# Designing a nanobody against a GyrI-like protein

The target is a GyrI-like small molecule binding domain-containing protein from a marine sediment metagenome, possibly just one domain of it. Its site combines a largely hydrophobic helical surface (including L23, L30, I52, D56 and I60) with strand residues L5 and L67 to L69 and nearby loops.

Target sequence: MEKILIATVQHKHGTNFYAAKSLSGLTKQLAKYTRDWWDKECFDIQMPKSEIDQVDTYFINVDSESLELSGHIEIYD

Starting nanobody: QVQLVESGGGSVQAGGSLRLSCVASGDFSSLTQMGWFRQAPGKEREGVAALYENVGWTYYADSVKGRFTVSLDNAKNTVYLQMNSLKPEDTALYYCAARSKLSFSFLNEKPYKYWGQGTQVTVSA

Co-folded model of the target and the binder:
């Protein structure tokens, strides 16, 4: 039985869902999301090199968006 | 505004147990993530355990896994650190910390906004 984690990003255009087997897998996807929007949402903040810091810095400073994390979820066939 | 107060520190022989408490005052409902950190003499402060309140996630440093347990009592606004099988290398000043937003850096002190004064734990051989 496989377990996954889900992260959600609520923004003004809707909600994004990200799934992975681990926090590190979510971090990779979320960091890409934050990089895609960095110049627009965080234009006056230098982007950190580490992906964890990218995620943390983005959601600390972009008040209009929210990040949530699920518990472990079992996958059924 | 949140104030954190640690208690429960003391001296114990190796193999013993202690339970630390961290009482939060002020707007406890604004907190999402709580953690325990420690600083041994001459060393940098390091993360020990953290808890993400929404879903009861707990996260531990490798050095304490299986020995320490973090838990929350919402009715008392209190976070606990149960420390079992204590070793001399666990000797440190232990701090409680908190923040209002989720951080994937569970054991990194940088994202934590609120800090207690610390409670001393001393483990003798």
């Amino acid at each position: 039985m496989e377990k996954i984690l889900i992260a959600t990003v609520q923004h003004k255009h809707g909600t994004n869902f990200y799934a992975a087997k681990s926090l590190s897998g979510l971090t990779k996807q979320l960091a890409k999301y934050t990089r895609d929007w960095w110049d627009k949402e965080c234009f006056d903040i230098q982007m950190p090199k580490s992906e964890i810091d990218q995620v943390d810095t983005y959601f600390i400073n972009v008040d209009s968006e929210s990040l949530e994390l699920s518990g472990h979820i079992e996958i059924y066939d | 505004q949140v104030q954190l107060v640690e208690s429960g520190g003391g001296s114990v022989q190796a193999g013993g147990s202690l339970r630390l408490s961290c009482v939060a005052s002020g707007d406890f409902s604004s907190l999402t993530q709580m953690g325990w950190f420690r600083q041994a003499p001459g060393k940098e402060r390091e993360g020990v355990a953290a808890l993400y309140e929404n879903v009861g996630w707990t996260y531990y440093a490798d050095s304490v896994k299986g020995r320490f347990t973090v838990s929350l009592d919402n009715a008392k606004n209190t976070v606990y650190l149960q420390m079992n099988s204590l070793k001399p290398e666990d000797t440190a000043l232990y701090y409680c910390a908190a923040r209002s937003k989720l951080s994937f850096s569970f054991l990194n002190e940088k994202p934590y906004k609120y800090w207690g004064q610390g409670t001393q734990v001393t483990v003798s051989a």

Numbering runs sequentially along each chain, not by an antibody scheme. Every structure and binding effect here is computed, not measured. Mutations are in the binder, and each variant is made from and compared with the running best.

## 1. W57Y

Q: In CDR2, binder W57 lies against target L5, L23, L69 and H72 and hydrogen-bonds to the S70 backbone. What does a smaller aromatic ring do?

A: The variant is predicted to bind more tightly and becomes the running best. Tyrosine keeps the packing without the hydrogen bond, while binder N54 gains a bond to target E68 and binder F104 reaches target L26. The smaller ring may let both loops settle better.

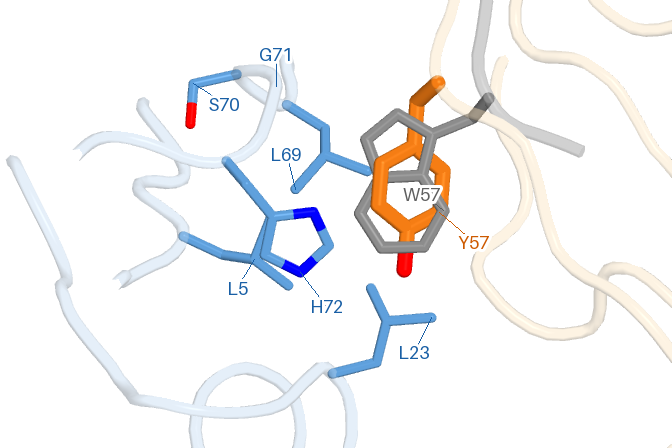
W57Y near target L5, L23, L69 and H72, with the old side chain gray, the new one orange and target residues blue. Each close-up shows one of several predicted models, with close polar atoms joined by dashes; only those that persist from model to model count as bonds in the text.

## 2. P111L

Q: Binder P111, in CDR3, only grazes target D56. Does leucine matter here?

A: Predicted affinity is higher, and the mutation is kept. Leucine brushes target D56 and I60, too lightly to explain much. Removing proline may let the loop relax.

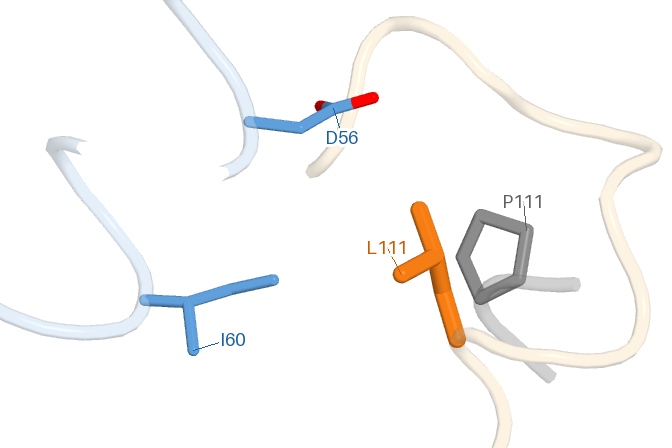
P111L beside target D56 and I60.

## 3. L102Y

Q: Binder L102, in CDR3, rests on target strand residues L67, E68 and L69. How does tyrosine fare?

A: It is far less likely to bind, by the model, so leucine stays. No reliable pose emerges, perhaps because the rigid ring is too bulky.

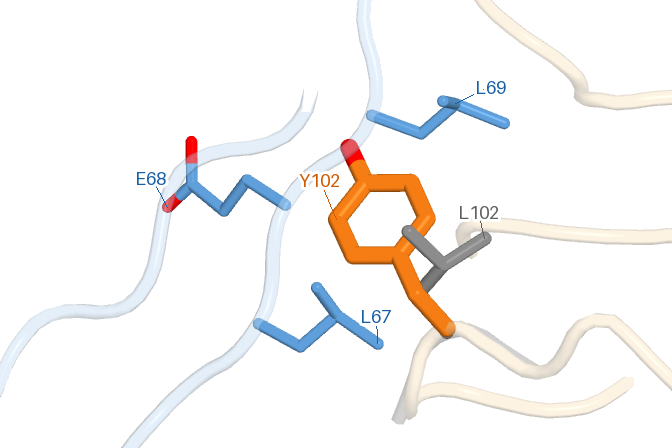
L102Y with target L67, E68 and L69.

## 4. S103I

Q: Binder S103, in CDR3, hydrogen-bonds to target D56. What follows from swapping its hydroxyl for a branched hydrocarbon?

A: This variant is predicted to bind more tightly and is carried forward. Isoleucine trades the bond for packing on target I60. Binder R99 also meets I60, binder K101 bonds to its backbone, and binder F104 reaches target I52. A nonpolar side chain probably helps seat CDR3 along the helix.

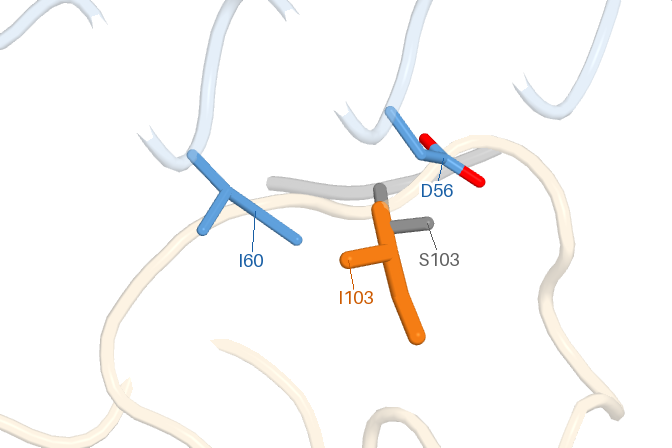
S103I next to target D56 and I60.

## 5. N54D

Q: Binder N54, in CDR2, hydrogen-bonds to target E68. What if it carries a negative charge?

A: Predicted affinity is about the same, and asparagine stays. Aspartate makes no lasting contact, as suits two like charges, and binder Y52 also loses its bond to E68. These bonds apparently contribute little by themselves.

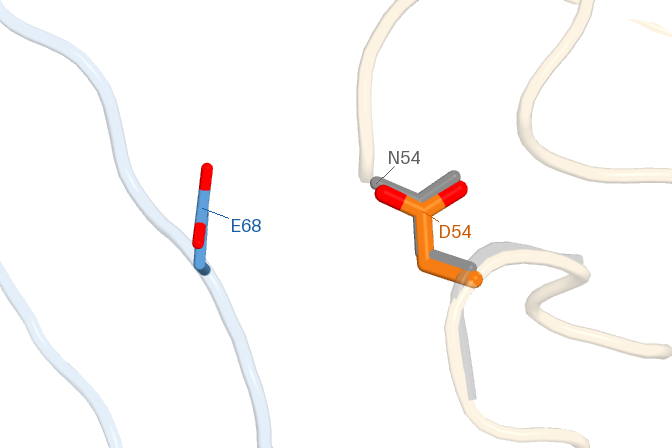
N54D near target E68.

## 6. R99Y

Q: Binder R99, in CDR3, leans on target I60. How does a ring compare?

A: The model sees little difference, so arginine remains. Tyrosine also covers I60, suggesting that charge is unimportant here. Binder F104 gains target T27, while binder I103 leaves I60 and binder Y52 and N54 release target E68.

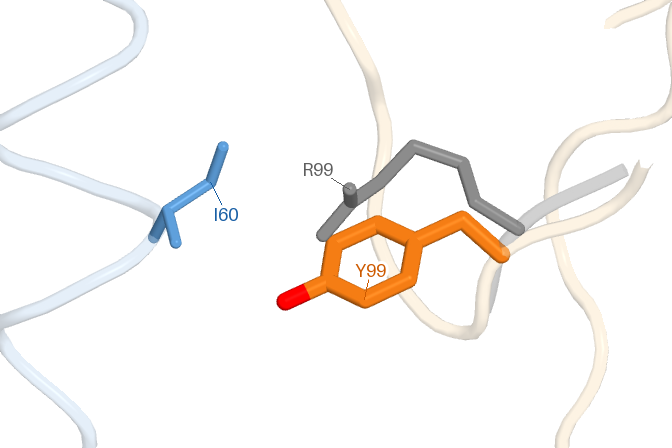
R99Y beside target I60.

## 7. Y52F

Q: Binder Y52, in CDR2, packs against target L69 and hydrogen-bonds to E68. What happens without its hydroxyl?

A: Predicted affinity is much lower, and the mutation is dropped. Phenylalanine still touches L69 but cannot bond to E68. Binder Y57 loses target L69, binder Y59 loses target L23, and binder K101 loses the target I60 backbone. Since the E68 bond disappears harmlessly in variants 5 and 6, the hydroxyl may have a wider role in positioning the loops.

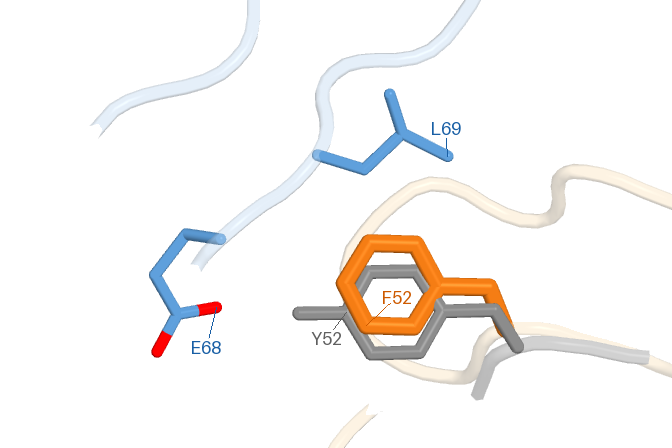
Y52F with target E68 and L69.

## 8. Y57I

Q: In the running best, binder Y57 contacts target L5 and L69. Can an aliphatic side chain do that job?

A: The variant is predicted to bind more weakly and is set aside. Isoleucine touches target L69 and G71 but misses L5, while binder Y59 and I103 lose target L23 and I60, respectively. It is probably too short to span the patch.

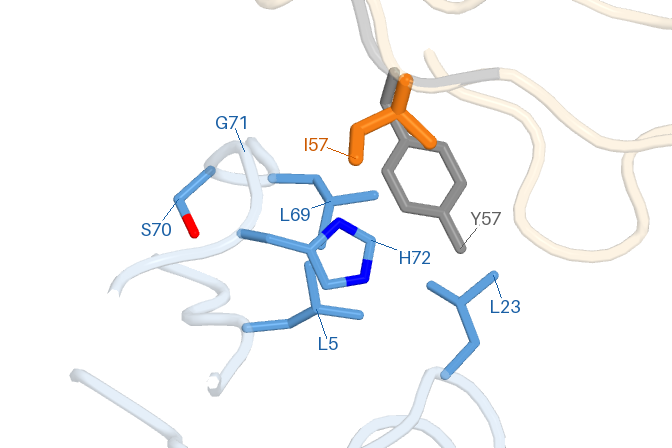
Y57I among target L5, L23, L69 and G71.

## 9. Y57R

Q: What about long, charged arginine in place of binder Y57, against target L5 and L69?

A: By the model, it is much less likely to bind, and tyrosine stays. Arginine reaches target L5 and L23 but leaves L69. Binder Y52 switches from target E68 to the L69 backbone, and binder N54 and Y59 lose their contacts. A charge likely sits poorly among these leucines.

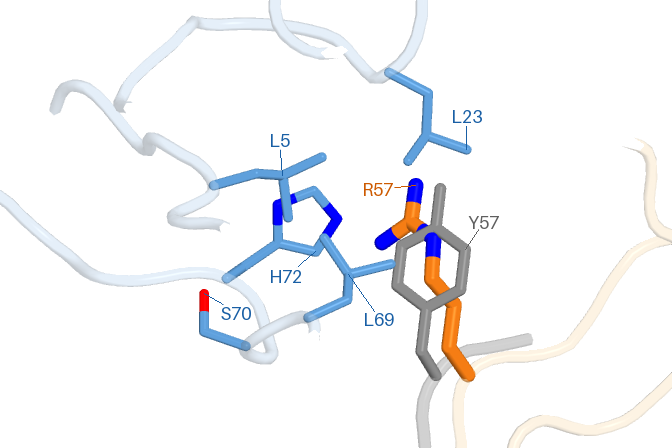
Y57R among target L5, L23 and L69.

## 10. I103H

Q: Binder I103 sits against target I60. How does histidine compare, with target D56 nearby?

A: Predicted affinity is lower, so isoleucine is retained. Histidine touches both residues, but binder R99 and K101 lose their hold on I60, and binder N54 releases target E68. A polar ring seems to support the neighbouring contacts less well.

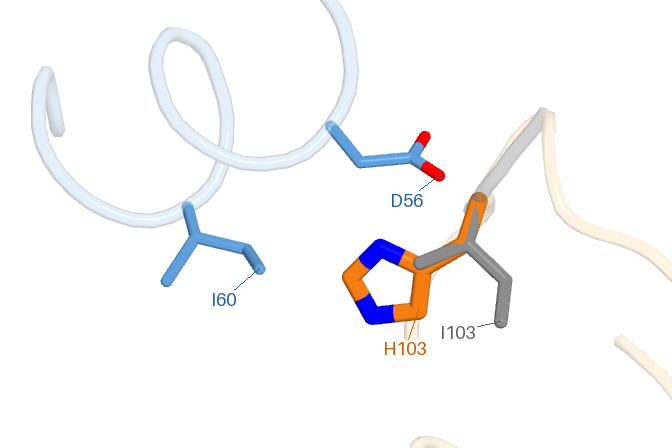
I103H beside target D56 and I60.

## 11. Y57W

Q: Binder Y57 covers target L5 and L69. With CDR3 now altered, what does restoring tryptophan do?

A: The reversion is predicted to bind more weakly and is not kept. Tryptophan contacts target L5, L23 and H72 but not L69, and binder Y52, N54 and Y59 change as they do with arginine. The larger ring probably shifts CDR2.

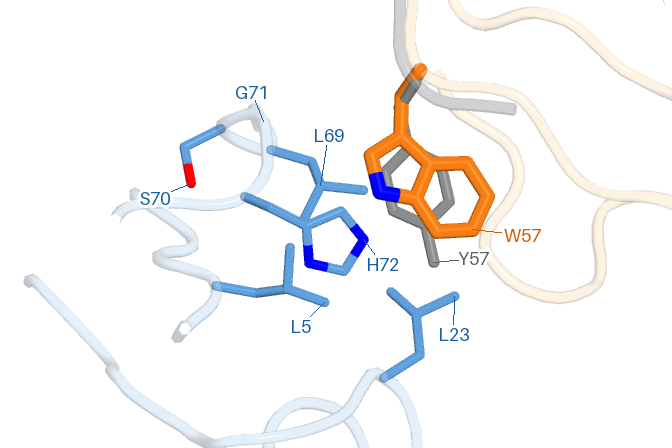
Y57W among target L5, L23, L69 and H72.

## 12. F104N

Q: Binder F104, in CDR3, nestles among target L23, L26, L30, I52, V55, L67 and L69, and its backbone bonds to D56. What does a small amide do here?

A: The variant is far less likely to bind, by the model, and is discarded. It has no dependable pose. Asparagine presumably cannot fill this hydrophobic pocket, and burying its polar group would be costly.

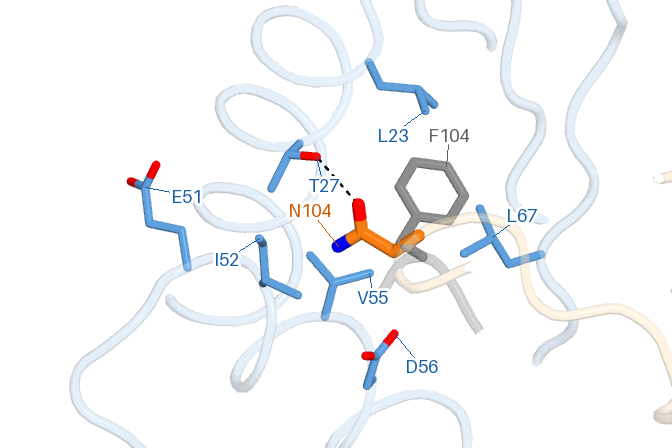
F104N with target L23, I52, V55, D56 and L67.

## 13. L102Y

Q: Binder L102 now contacts target L67 and E68. Does tyrosine behave differently with I103 next door?

A: Predicted affinity is again much lower, so leucine remains. This time there is a pose, with tyrosine on target E68 and L69 but off L67. Binder Y52 and N54 release target E68, and binder Y57 leaves target L69, suggesting that the ring displaces CDR2.

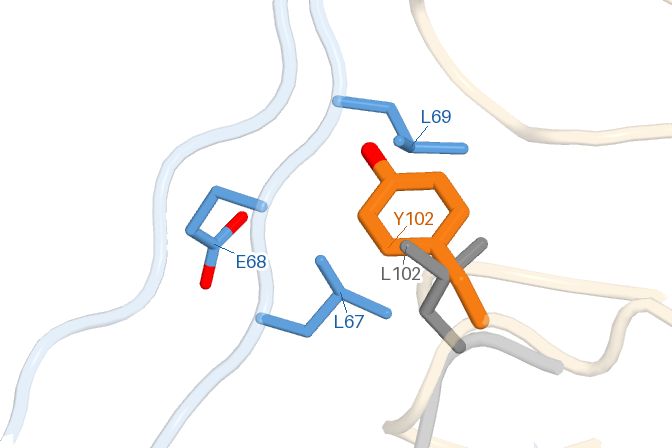
L102Y against target L67, E68 and L69.

## 14. S105N

Q: Binder S105, in CDR3, touches target I52 and bonds to D56 through both backbone and side chain. What does asparagine change?

A: Predicted binding is essentially unchanged, and serine stays. The I52 contact and backbone bond survive, while the side-chain bond goes and binder I103 slips off target I60. The hydroxyl appears dispensable.

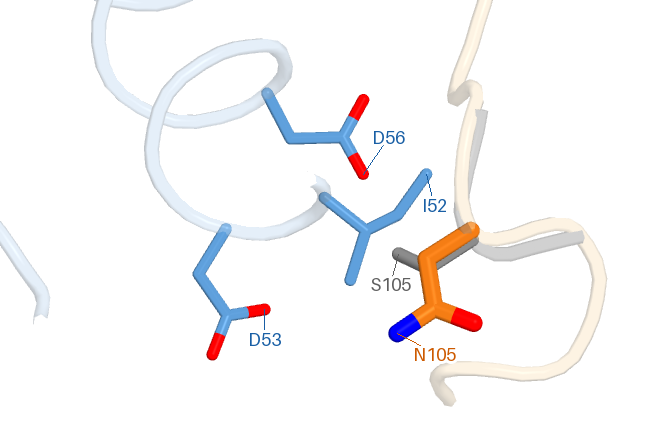
S105N near target I52, D53 and D56.

## 15. F106L

Q: Binder F106, in CDR3, lies on target L23 and L69. Is leucine an equivalent?

A: The variant is predicted to bind far more weakly and is dropped. Leucine holds no steady contact, binder Y52 and N54 release target E68, and binder Y57 leaves target L69. Hydrophobicity without the ring's reach seems insufficient.

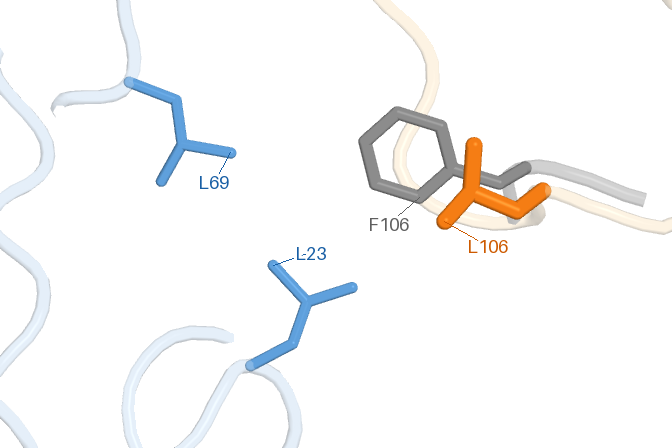
F106L with target L23 and L69.

## 16. F106Y

Q: What if binder F106 keeps the ring that meets target L23 and L69, and gains a hydroxyl?

A: Predicted affinity is much lower, and phenylalanine stays. Tyrosine makes no persistent contact, and its CDR3 neighbours lose target L26, I52 and I60 while gaining T27. The hydroxyl may be too bulky or polar for this spot.

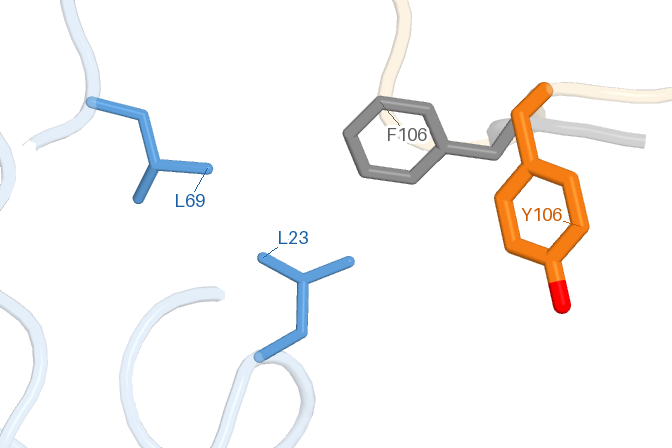
F106Y with target L23 and L69.

## The overall best

The best design carries W57Y/S103I/P111L. It has a confidently modelled interface and is predicted to bind far more tightly than the start.

Final sequence: QVQLVESGGGSVQAGGSLRLSCVASGDFSSLTQMGWFRQAPGKEREGVAALYENVGYTYYADSVKGRFTVSLDNAKNTVYLQMNSLKPEDTALYYCAARSKLIFSFLNEKLYKYWGQGTQVTVSA

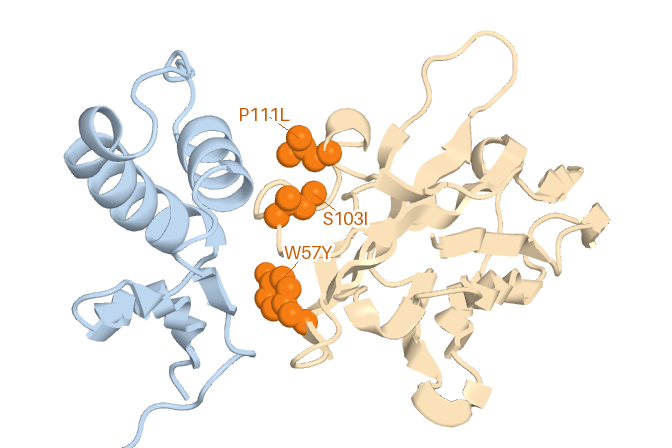
The whole final complex, with the target pale blue, the binder pale orange and side chains that differ from the start as orange spheres.

## What this target wants

The predictions favor a closely fitted hydrophobic core: binder F104 in the pocket between the target's helices and strand, F106 on target L23 and L69, and L102 along the strand. In CDR2, they favor tyrosine at binder positions 52 and 57, both against target L69. Near target I60, they prefer isoleucine at binder 103 and leucine over proline at 111. Binder K101 forms a salt bridge with target D63, though no variant tests it.

Binder positions 54, 99 and 105 tolerate the mutations tried. The predictions argue against asparagine at 104, tyrosine at 102, histidine at 103, and isoleucine, arginine or tryptophan at 57. They also disfavor seemingly mild changes: removing the hydroxyl at 52, or replacing F106 with leucine or tyrosine.